# Side-chain preferences of an antibody Fv against a *Burkholderia* surface adhesin

A phenylalanine on a β-strand, with small and aliphatic residues nearby, marked the site studied on a surface-adhesin E family protein from *Burkholderia ubonensis*. The binder was an antibody Fv with a heavy chain (HC) and a light chain (LC), each numbered sequentially. All structures and outcomes reported here were computed, so they are plausible predictions that remain untested.

Target sequence: MRTTIFLVGAGLALLATAASASNWTPIGRTQSGLLEYETATTKYRGSNVVVWYRVTYDQPQSAPIGKYDREVVRVDIDCANDTAVFLAETFLLRGEAIFSPGVQTPAGQIGPDSLIHYVEQAACKSQ

Starting Fv: VH: EVKLLESGPGLVQPSQTLSLTCTVSGFSYDGYEVSWVRQPPGKGLEWIAAIDHFGLMYYNSALKSRLSINRDTSKSQVFLKMNSLQTEDTAIYFCTRYEKYSNLAYWGPGTMVTVSS VL: DIQMTQSPPSLSASLGDKVTITCQASQDVSTKLAWYQQKPGKAPRQLIRYASTLLLGTPSRFSGSGSGRDFSFSISNVASEDIASYYCLQYLNLSTFGAGTKLEIK

Modelled complex:
């Protein structure tokens, strides 16, 4: 599947570029929803992988930021050292972004009983 | 309303392992993000470790080789372990959290840990 | 590791005074600087984050300023309930408390 990029400028032809549709691969279920990671655009660099993961909740969640039914997160995982840096987080309701806080964590150790633990297992195993 | 409560052994011997529990009650978007802070008697505050809402673990560099933080989200608990205790580890140990989206901070009352033979 | 140098270590003030406490970071911490109050026998209370943003419930007579490496915290119209120790905390990379400042009322 492809995303067409429309370039505007003198003499430019319309360029149809191959854009990967997202490919959300299930990792497993939490108590409240489905955990998936995106495999079509995942990039591996040495022992690191930059990956998107998401949680789709069975019931909308309520928090001070508002109601949401999905989180989408971008993370850089160091598969060799079991550390991660979180890069982006977006909360959605019915497909519309409601809140996207700036995220740039320090590199932290991936602990058990965390979504990132399971994302690491899935994404680093595929390398 | 978020509340935090520390529990621990009170008195421990040198060379033993300290095990502390922070029980979190009340609903929060940030889940089980917790920091541990200690204060030796008559002295200042020292940050020890944290686990963030993503589940990343962070440690005070001087103590890192003796520390382990983890959580059990099914029990709403965060745990701190410290190996090879010494008398200078005698302190009040607090768990605390900051909720970024509500701009509120919460502290437990602290639990005293005395390391003595 | 980022070190925090807090001064003065103790401070004596009269009621109604304005007092100022400083913290200096060994590295640039941007605005990732918090201020805490601890009254005798109590758990600490966070007053300020992001160098200058008051937490909900912090009286407006407390203020903070600074960025980078140099930070100040002030109390205007000091009251008897302000007898406490005050600490800065950097939280850019790990976290580090300053050594504290004990405020006494003359």
């Amino acid at each position: 599947m492809r995303t067409t990029i429309f370039l505007v400028g003198a003499g430019l032809a319309l360029l149809a570029t191959a854009a990967s549709a997202s490919n959300w691969t299930p990792i497993g279920r939490t108590q409240s929803g489905l955990l998936e990671y995106e495999t079509a655009t995942t990039k591996y660099r040495g022992s690191n992988v930059v990956v998107w993961y998401r949680v789709t909740y069975d019931q909308p969640q309520s928090a001070p930021i508002g109601k949401y039914d999905r989180e989408v997160v971008r993370v850089d995982i160091d598969c060799a050292n079991d550390t991660a840096v979180f890069l982006a987080e977006t909360f959605l309701l019915r497909g519309e972004a409601i809140f996207s806080p700036g995220v740039q964590t320090p590199a932290g150790q991936i602990g058990p009983d965390s979504l990132i633990h399971y994302v690491e297992q899935a994404a680093c195993k595929s390398q | 309303e978020v509340k935090l409560l520390e529990s621990g052994p009170g008195l421990v011997q040198p060379s033993q392992t300290l095990s502390l529990t922070c029980t979190v009650s009340g609903f929060s978007y940030d889940g089980y993000e917790v920091s541990w802070v200690r204060q030796p008697p008559g002295k200042g505050l020292e940050w020890i470790a944290a686990i963030d809402h993503f589940g990343l673990m962070y440690y005070n560099s001087a103590l890192k080789s003796r520390l382990s933080i983890n959580r059990d989200t099914s029990k709403s608990q965060v745990f701190l372990k410290m190996n090879s205790l010494q008398t200078e580890d005698t302190a009040i140990y607090f768990c605390t959290r900051y909720e970024k989206y509500s701009n509120l901070a919460y502290w437990g009352p602290g639990t005293m840990v005395t390391v003595s033979s | 590791d980022i070190q925090m140098t807090q001064s003065p270590p103790s401070l004596s003030a009269s009621l109604g005074d304005k007092v100022t406490i400083t913290c200096q970071a060994s590295q640039d911490v941007s605005t990732k600087l918090a201020w805490y109050q601890q009254k005798p026998g109590k758990a600490p209370r966070q007053l300020i984050r992001y160098a200058s943003t008051l937490l909900l419930g912090t009286p407006s007579r407390f203020s903070g300023s600074g960025s980078g490496r140099d930070f100040s915290f002030s109390i205007s119209n000091v009251a008897s309930e302000d007898i406490a120790s005050y600490y800065c905390l950097q939280y850019l990379n790990l976290s580090t408390f300053g050594a504290g400042t004990k405020l006494e009322i003359k």

In the starting model, CDR-H2 lay against that phenylalanine, target F86, and along target P106 to G111. Each step mutated the parent sequence, meaning the best design up to that point, and was compared with it.

## 1. HC M57→L / LC Y91→F

HC M57 formed a backbone-to-backbone hydrogen bond with target Q109 and touched Q109 and G111, while LC Y91 had no stable contact. The double mutant scored above the start and became the parent sequence. HC L57 kept the backbone bond and the G111 contact, LC F91 stayed unengaged, and the HC framework lost two hydrogen bonds to target D113. HC D72 also moved away from D113, possibly easing repulsion between the two acids. Neither mutation could be credited alone.

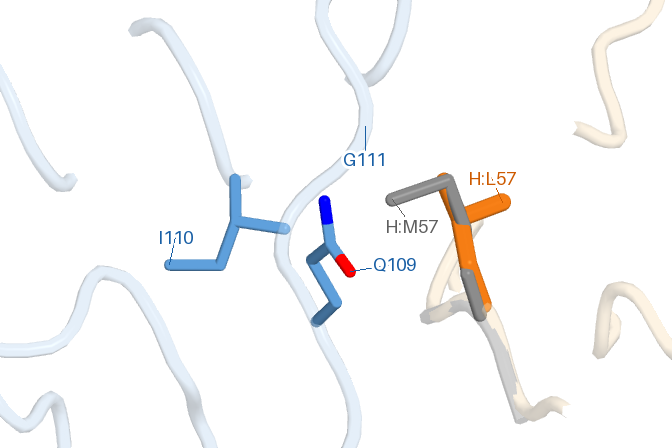
HC M57→L beside target Q109, I110 and G111, with the old side chain gray, the new one orange and target residues blue. In every panel, a dashed line is a polar contact in that particular model; the text counts only contacts that most of the models share.

## 2. HC D30→M / HC L56→N

HC D30 in CDR-H1 made no consistent contact, whereas HC L56 in CDR-H2 rested on target A84, F86, G108 and I110. This pair scored far below the parent sequence. No reliable binding arrangement was predicted. A polar amide probably suited that nonpolar patch poorly, although the methionine may have contributed.

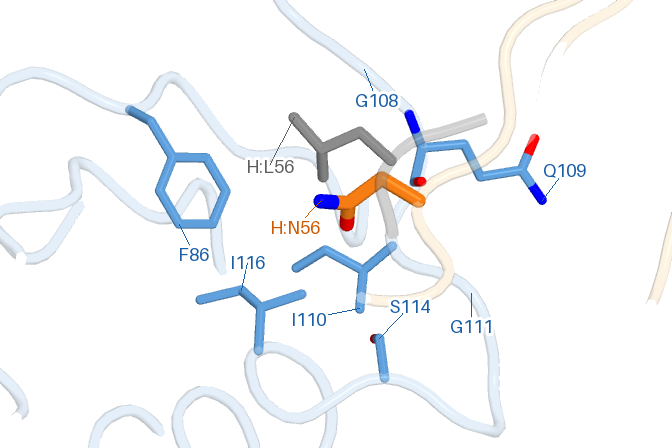
HC L56→N, laid onto the earlier pose, with target F86, G108 and I110.

## 3. HC K100→S

HC K100 in CDR-H3 had no lasting contact with the target. Serine left the score essentially level, and the parent sequence was retained. The Fv shifted and HC S100 touched target M1, a contact at the chain terminus that brought no evident benefit.

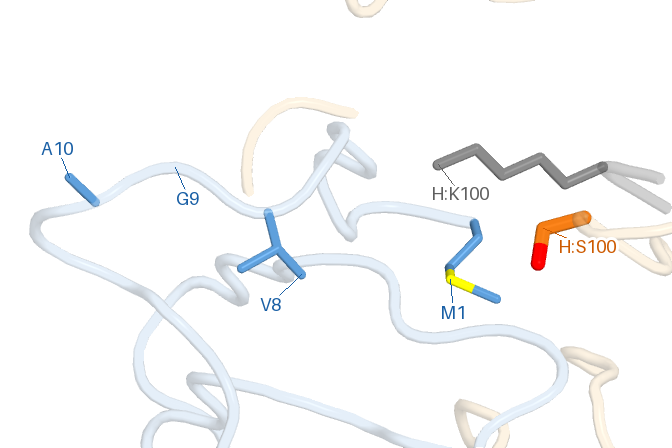
HC K100→S near target M1, V8, G9 and A10.

## 4. HC F54→T

The ring of HC F54 in CDR-H2 lay against target F86, E89, V103 and T105. Threonine was inferior by the score. In a shifted pose it kept only F86 of those partners and formed backbone hydrogen bonds with target L115 and I116, while HC Y58 lost its bond to target P106. The small side chain probably could not cover the surface that the ring had spanned.

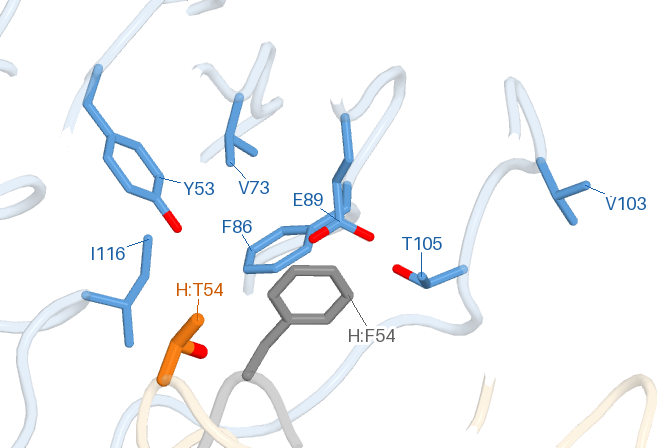
HC F54→T among target F86, E89, V103, T105 and I116.

## 5. HC D52→E / HC L56→K

HC D52 in CDR-H2 only grazed target T105, and HC L56 occupied the patch beside target F86. The variant fell far below the parent sequence in score. The model could not place it on the target with confidence. Burying a charged lysine among nonpolar groups was a likely cost, but the glutamate's effect was not isolated.

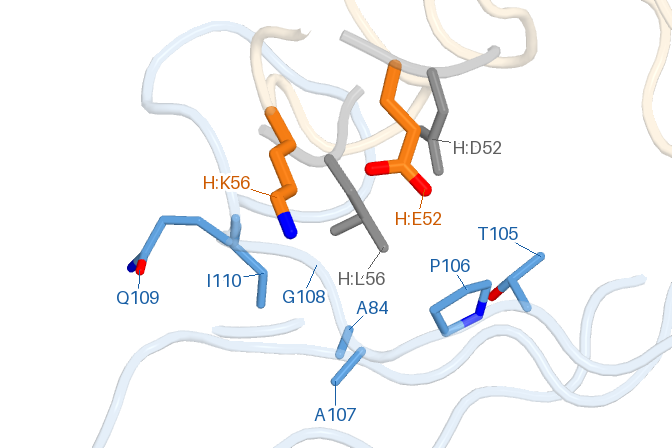
HC L56→K and HC D52→E with target A84, T105, G108 and I110.

## 6. HC D30→Y / HC D52→G

HC D30 was free of stable contacts, and HC D52 lay at the fringe of target T105. By the score, the combination was greatly inferior. The Fv moved, with HC Y30 brushing target Y68, L115 and others, HC G52 unengaged, and HC H53 hydrogen-bonded to target E71. Glycine may have loosened CDR-H2, or the tyrosine may have favored the displaced pose.

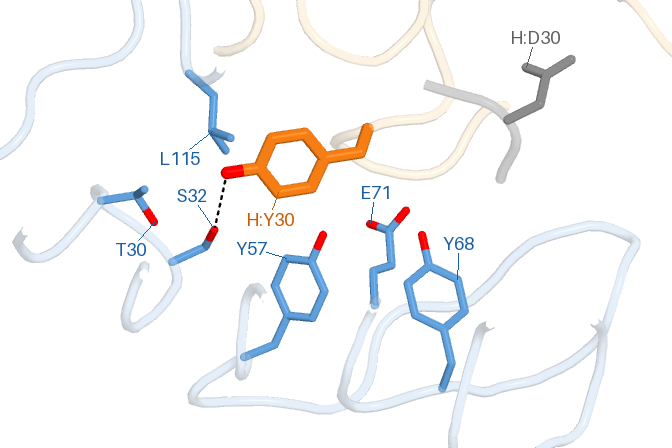
HC D30→Y, with the old binder laid onto the new pose, near target Y68, E71 and L115.

## 7. HC Y29→L / HC F54→R

HC Y29 in CDR-H1 leaned on target A63 and P64, and HC F54 spanned the surface around target F86. Replacing both rings gave a score far below that of the parent sequence. HC L29 lost the loop contacts. In an altered pose, HC R54 formed salt bridges with target E71 and E89 and backbone bonds with L115 and I116, while HC Y58 again released target P106. The new polar contacts apparently did not compensate for these losses.

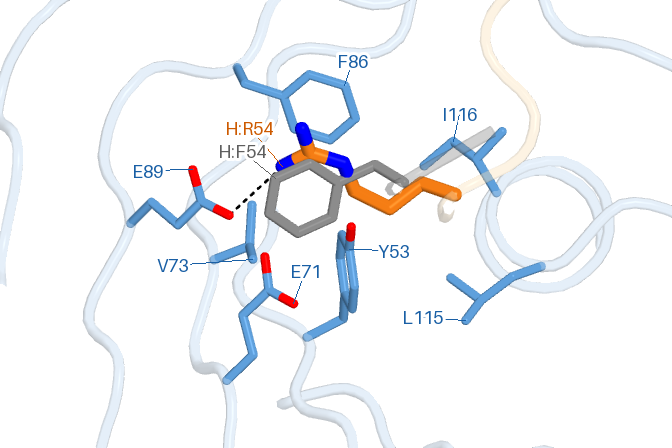
HC F54→R, with the old binder laid onto the new pose, among target E71, F86, E89 and I116.

## 8. HC G31→L

HC G31 in CDR-H1 had no side chain and no regular contact. The leucine variant was superior by the score and was carried forward. HC L31 reached target I65 and F91, while HC F54 gained target V73 and HC Y101 gained target E89. Covering these nonpolar residues probably extended the hydrophobic interface and helped seat the neighboring loops.

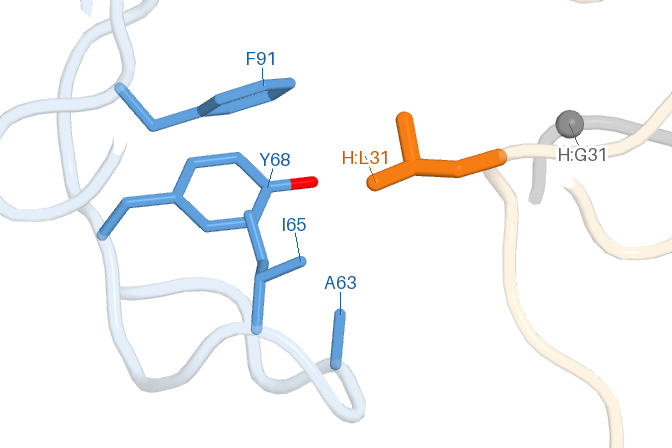
HC G31→L, with the old binder laid onto the new pose, beside target A63, I65, Y68 and F91.

## 9. HC A105→D

HC A105 in CDR-H3 did not engage the target. Aspartate scored far below alanine. It made no contact either, yet the Fv shifted, HC Y29 lost target A63 and P64, and HC L31 lost target I65. The effect was presumably indirect, perhaps through the conformation of CDR-H3.

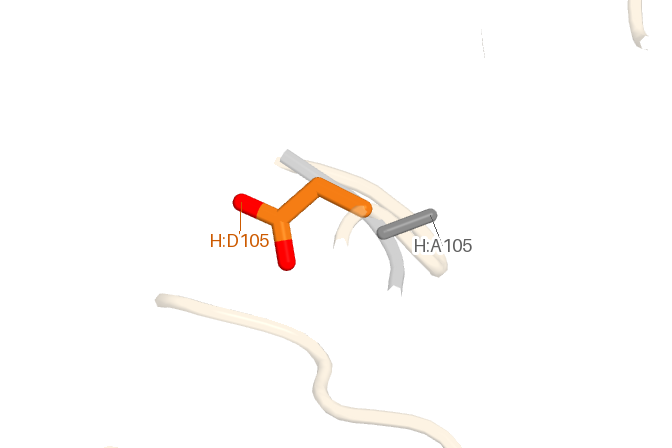
HC A105→D, with no target residue close enough to be drawn.

## 10. HC L56→F

HC L56 sat between target A84, F86, G108 and I110. With phenylalanine there, the design was markedly inferior by the score. No dependable pose emerged. Since the side chain remained hydrophobic, the result suggested a space too tight or wrongly shaped for a rigid ring.

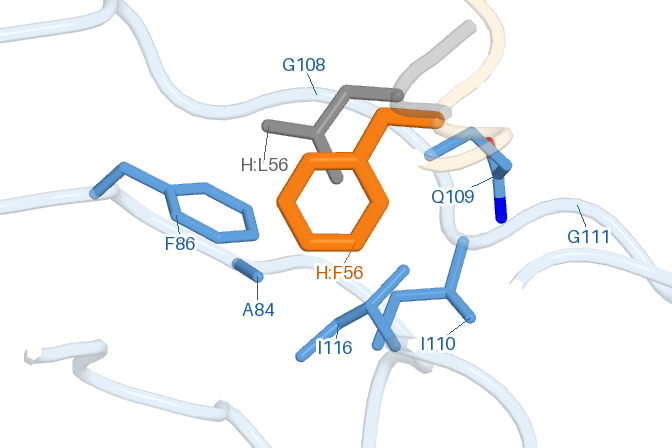
HC L56→F, laid onto the earlier pose, with target A84, F86, G108 and I110.

## 11. HC Y58→R

HC Y58 in CDR-H2 covered target P106, A107 and G108 and hydrogen-bonded to the P106 backbone. Arginine scored below the parent sequence. It held none of these contacts. A flat ring probably suited this stretch of proline and small residues better than a flexible, charged chain.

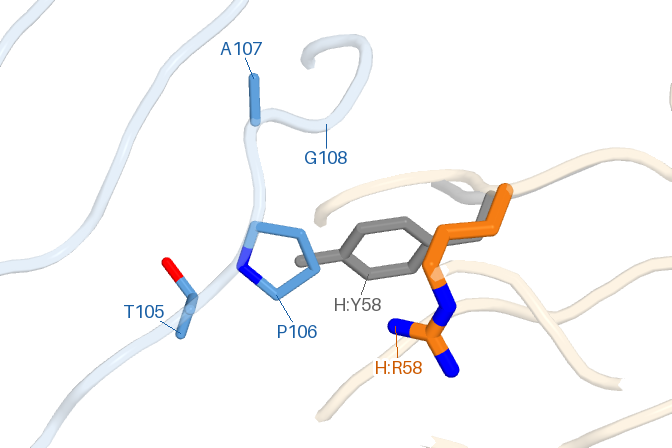
HC Y58→R alongside target T105, P106, A107 and G108.

## 12. HC Y101→W

HC Y101 in CDR-H3 contacted target I65, E89, F91, F99 and P101, with a hydrogen bond to E89. The score placed tryptophan far below tyrosine. HC W101 kept I65, F91 and F99 but lost P101 and E89, and HC Y29 and HC F54 lost target P64 and V103, respectively. The missing hydroxyl and the greater bulk probably both mattered.

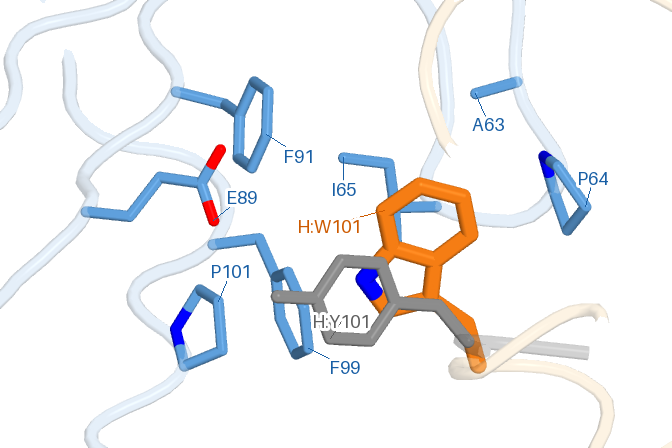
HC Y101→W among target I65, E89, F91, F99 and P101.

## 13. HC L56→Y

HC L56, still against target A84, F86, G108 and I110, was exchanged for tyrosine. This mutant scored far below the parent sequence. Its placement on the target was uncertain, as with phenylalanine, supporting the inference that an aromatic ring did not fit here.

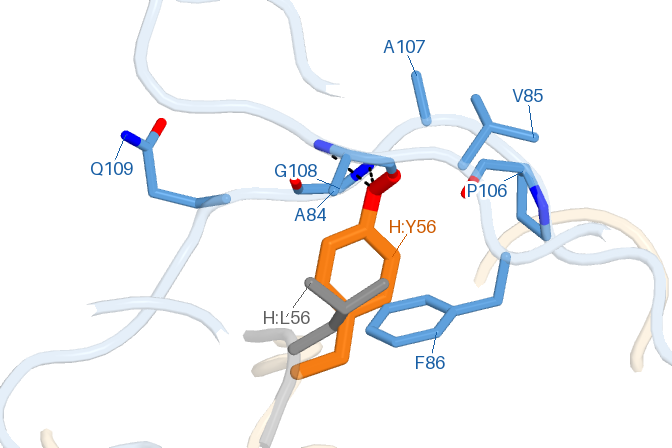
HC L56→Y near target A84, F86, G108 and Q109.

## 14. HC D52→R

HC D52 made only glancing contact with target T105. The charge reversal proved inferior by the score. HC R52 found no stable partner, HC F54 moved toward target L115 and I116, and CDR-H1 lost target A63, P64 and I65. Together with the glutamate and glycine variants, this hinted that aspartate helped shape CDR-H2, though only arginine was tested alone.

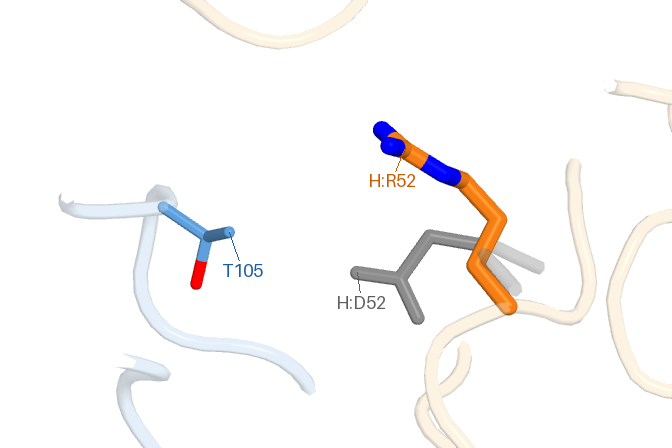
HC D52→R beside target T105.

## 15. HC Y98→E

HC Y98 in CDR-H3 had no persistent target contact. The glutamate variant scored above the parent sequence and replaced it. HC E98 also made no stable contact, and HC L31 lost target I65, so the interface did not explain the gain.

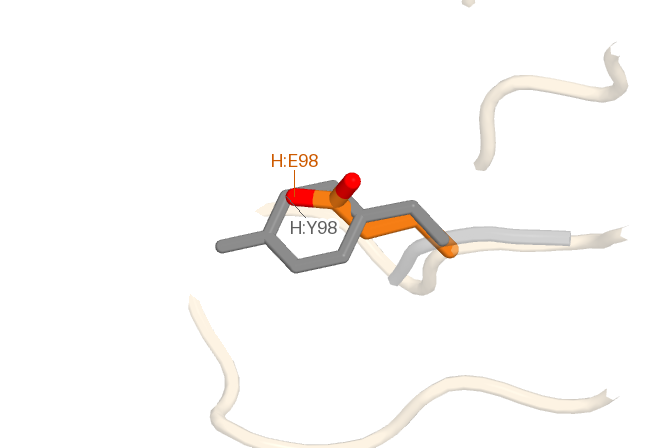
HC Y98→E, with no target residue within drawing distance.

## 16. LC L92→Y

LC L92 in CDR-L3 just brushed target P106. The score was practically unchanged with tyrosine, so the parent sequence stood. LC Y92 touched P106 equally lightly, consistent with a peripheral position.

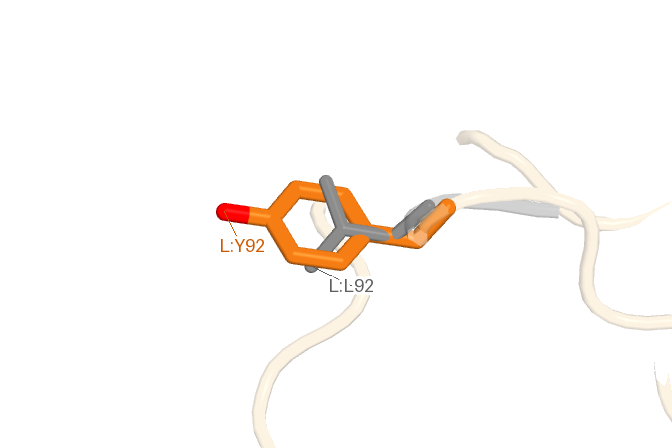
LC L92→Y, with no target residue near enough to be shown.

## The best design and the target's preferences

The best design came from step 15 and carried HC G31→L / HC M57→L / HC Y98→E / LC Y91→F. It scored far above the start, with a confidently predicted interface.

Final Fv: VH: EVKLLESGPGLVQPSQTLSLTCTVSGFSYDLYEVSWVRQPPGKGLEWIAAIDHFGLLYYNSALKSRLSINRDTSKSQVFLKMNSLQTEDTAIYFCTREEKYSNLAYWGPGTMVTVSS VL: DIQMTQSPPSLSASLGDKVTITCQASQDVSTKLAWYQQKPGKAPRQLIRYASTLLLGTPSRFSGSGSGRDFSFSISNVASEDIASYYCLQFLNLSTFGAGTKLEIK

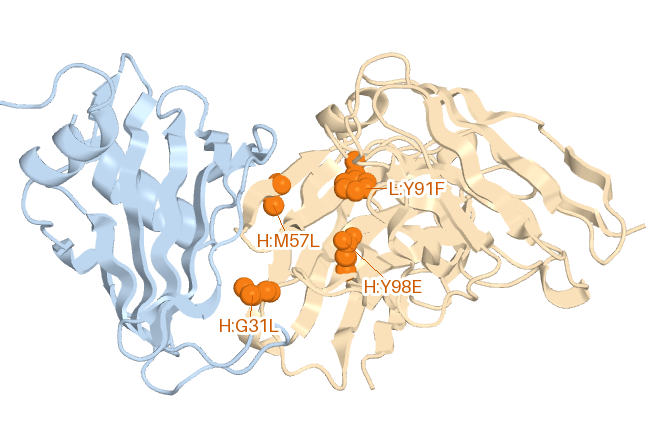
The final complex, with the target pale blue, the binder pale orange and side chains that differ from the start as orange spheres.

The predictions favored a largely hydrophobic interface carried by the HC and centered on CDR-H2. They called for leucine at HC 56 against target A84, F86, G108 and I110, phenylalanine at HC 54 across target V73, F86 and V103, and tyrosine at HC 58 over target P106 to G108. At HC 57, both methionine and leucine supported the backbone bond to target Q109.

Beside this core, the model preferred leucine to glycine at HC 31, against target F91, and tyrosine at HC 101, where one side chain combined nonpolar packing with a hydrogen bond to target E89. HC Y29 covered target A63 and P64, though it was never mutated alone. Aspartate at HC 52, alanine at HC 105 and glutamate at HC 98 were favored despite little or no direct contact.

The predictions argued against aromatic rings at HC 56, and probably against polar or charged groups there as well. They also disfavored small polar or charged replacements for HC F54, arginine at HC 52 or HC 58, tryptophan at HC 101 and aspartate at HC 105. Shifts toward target E71, L115 and I116 consistently accompanied lower scores, even when they added hydrogen bonds or salt bridges.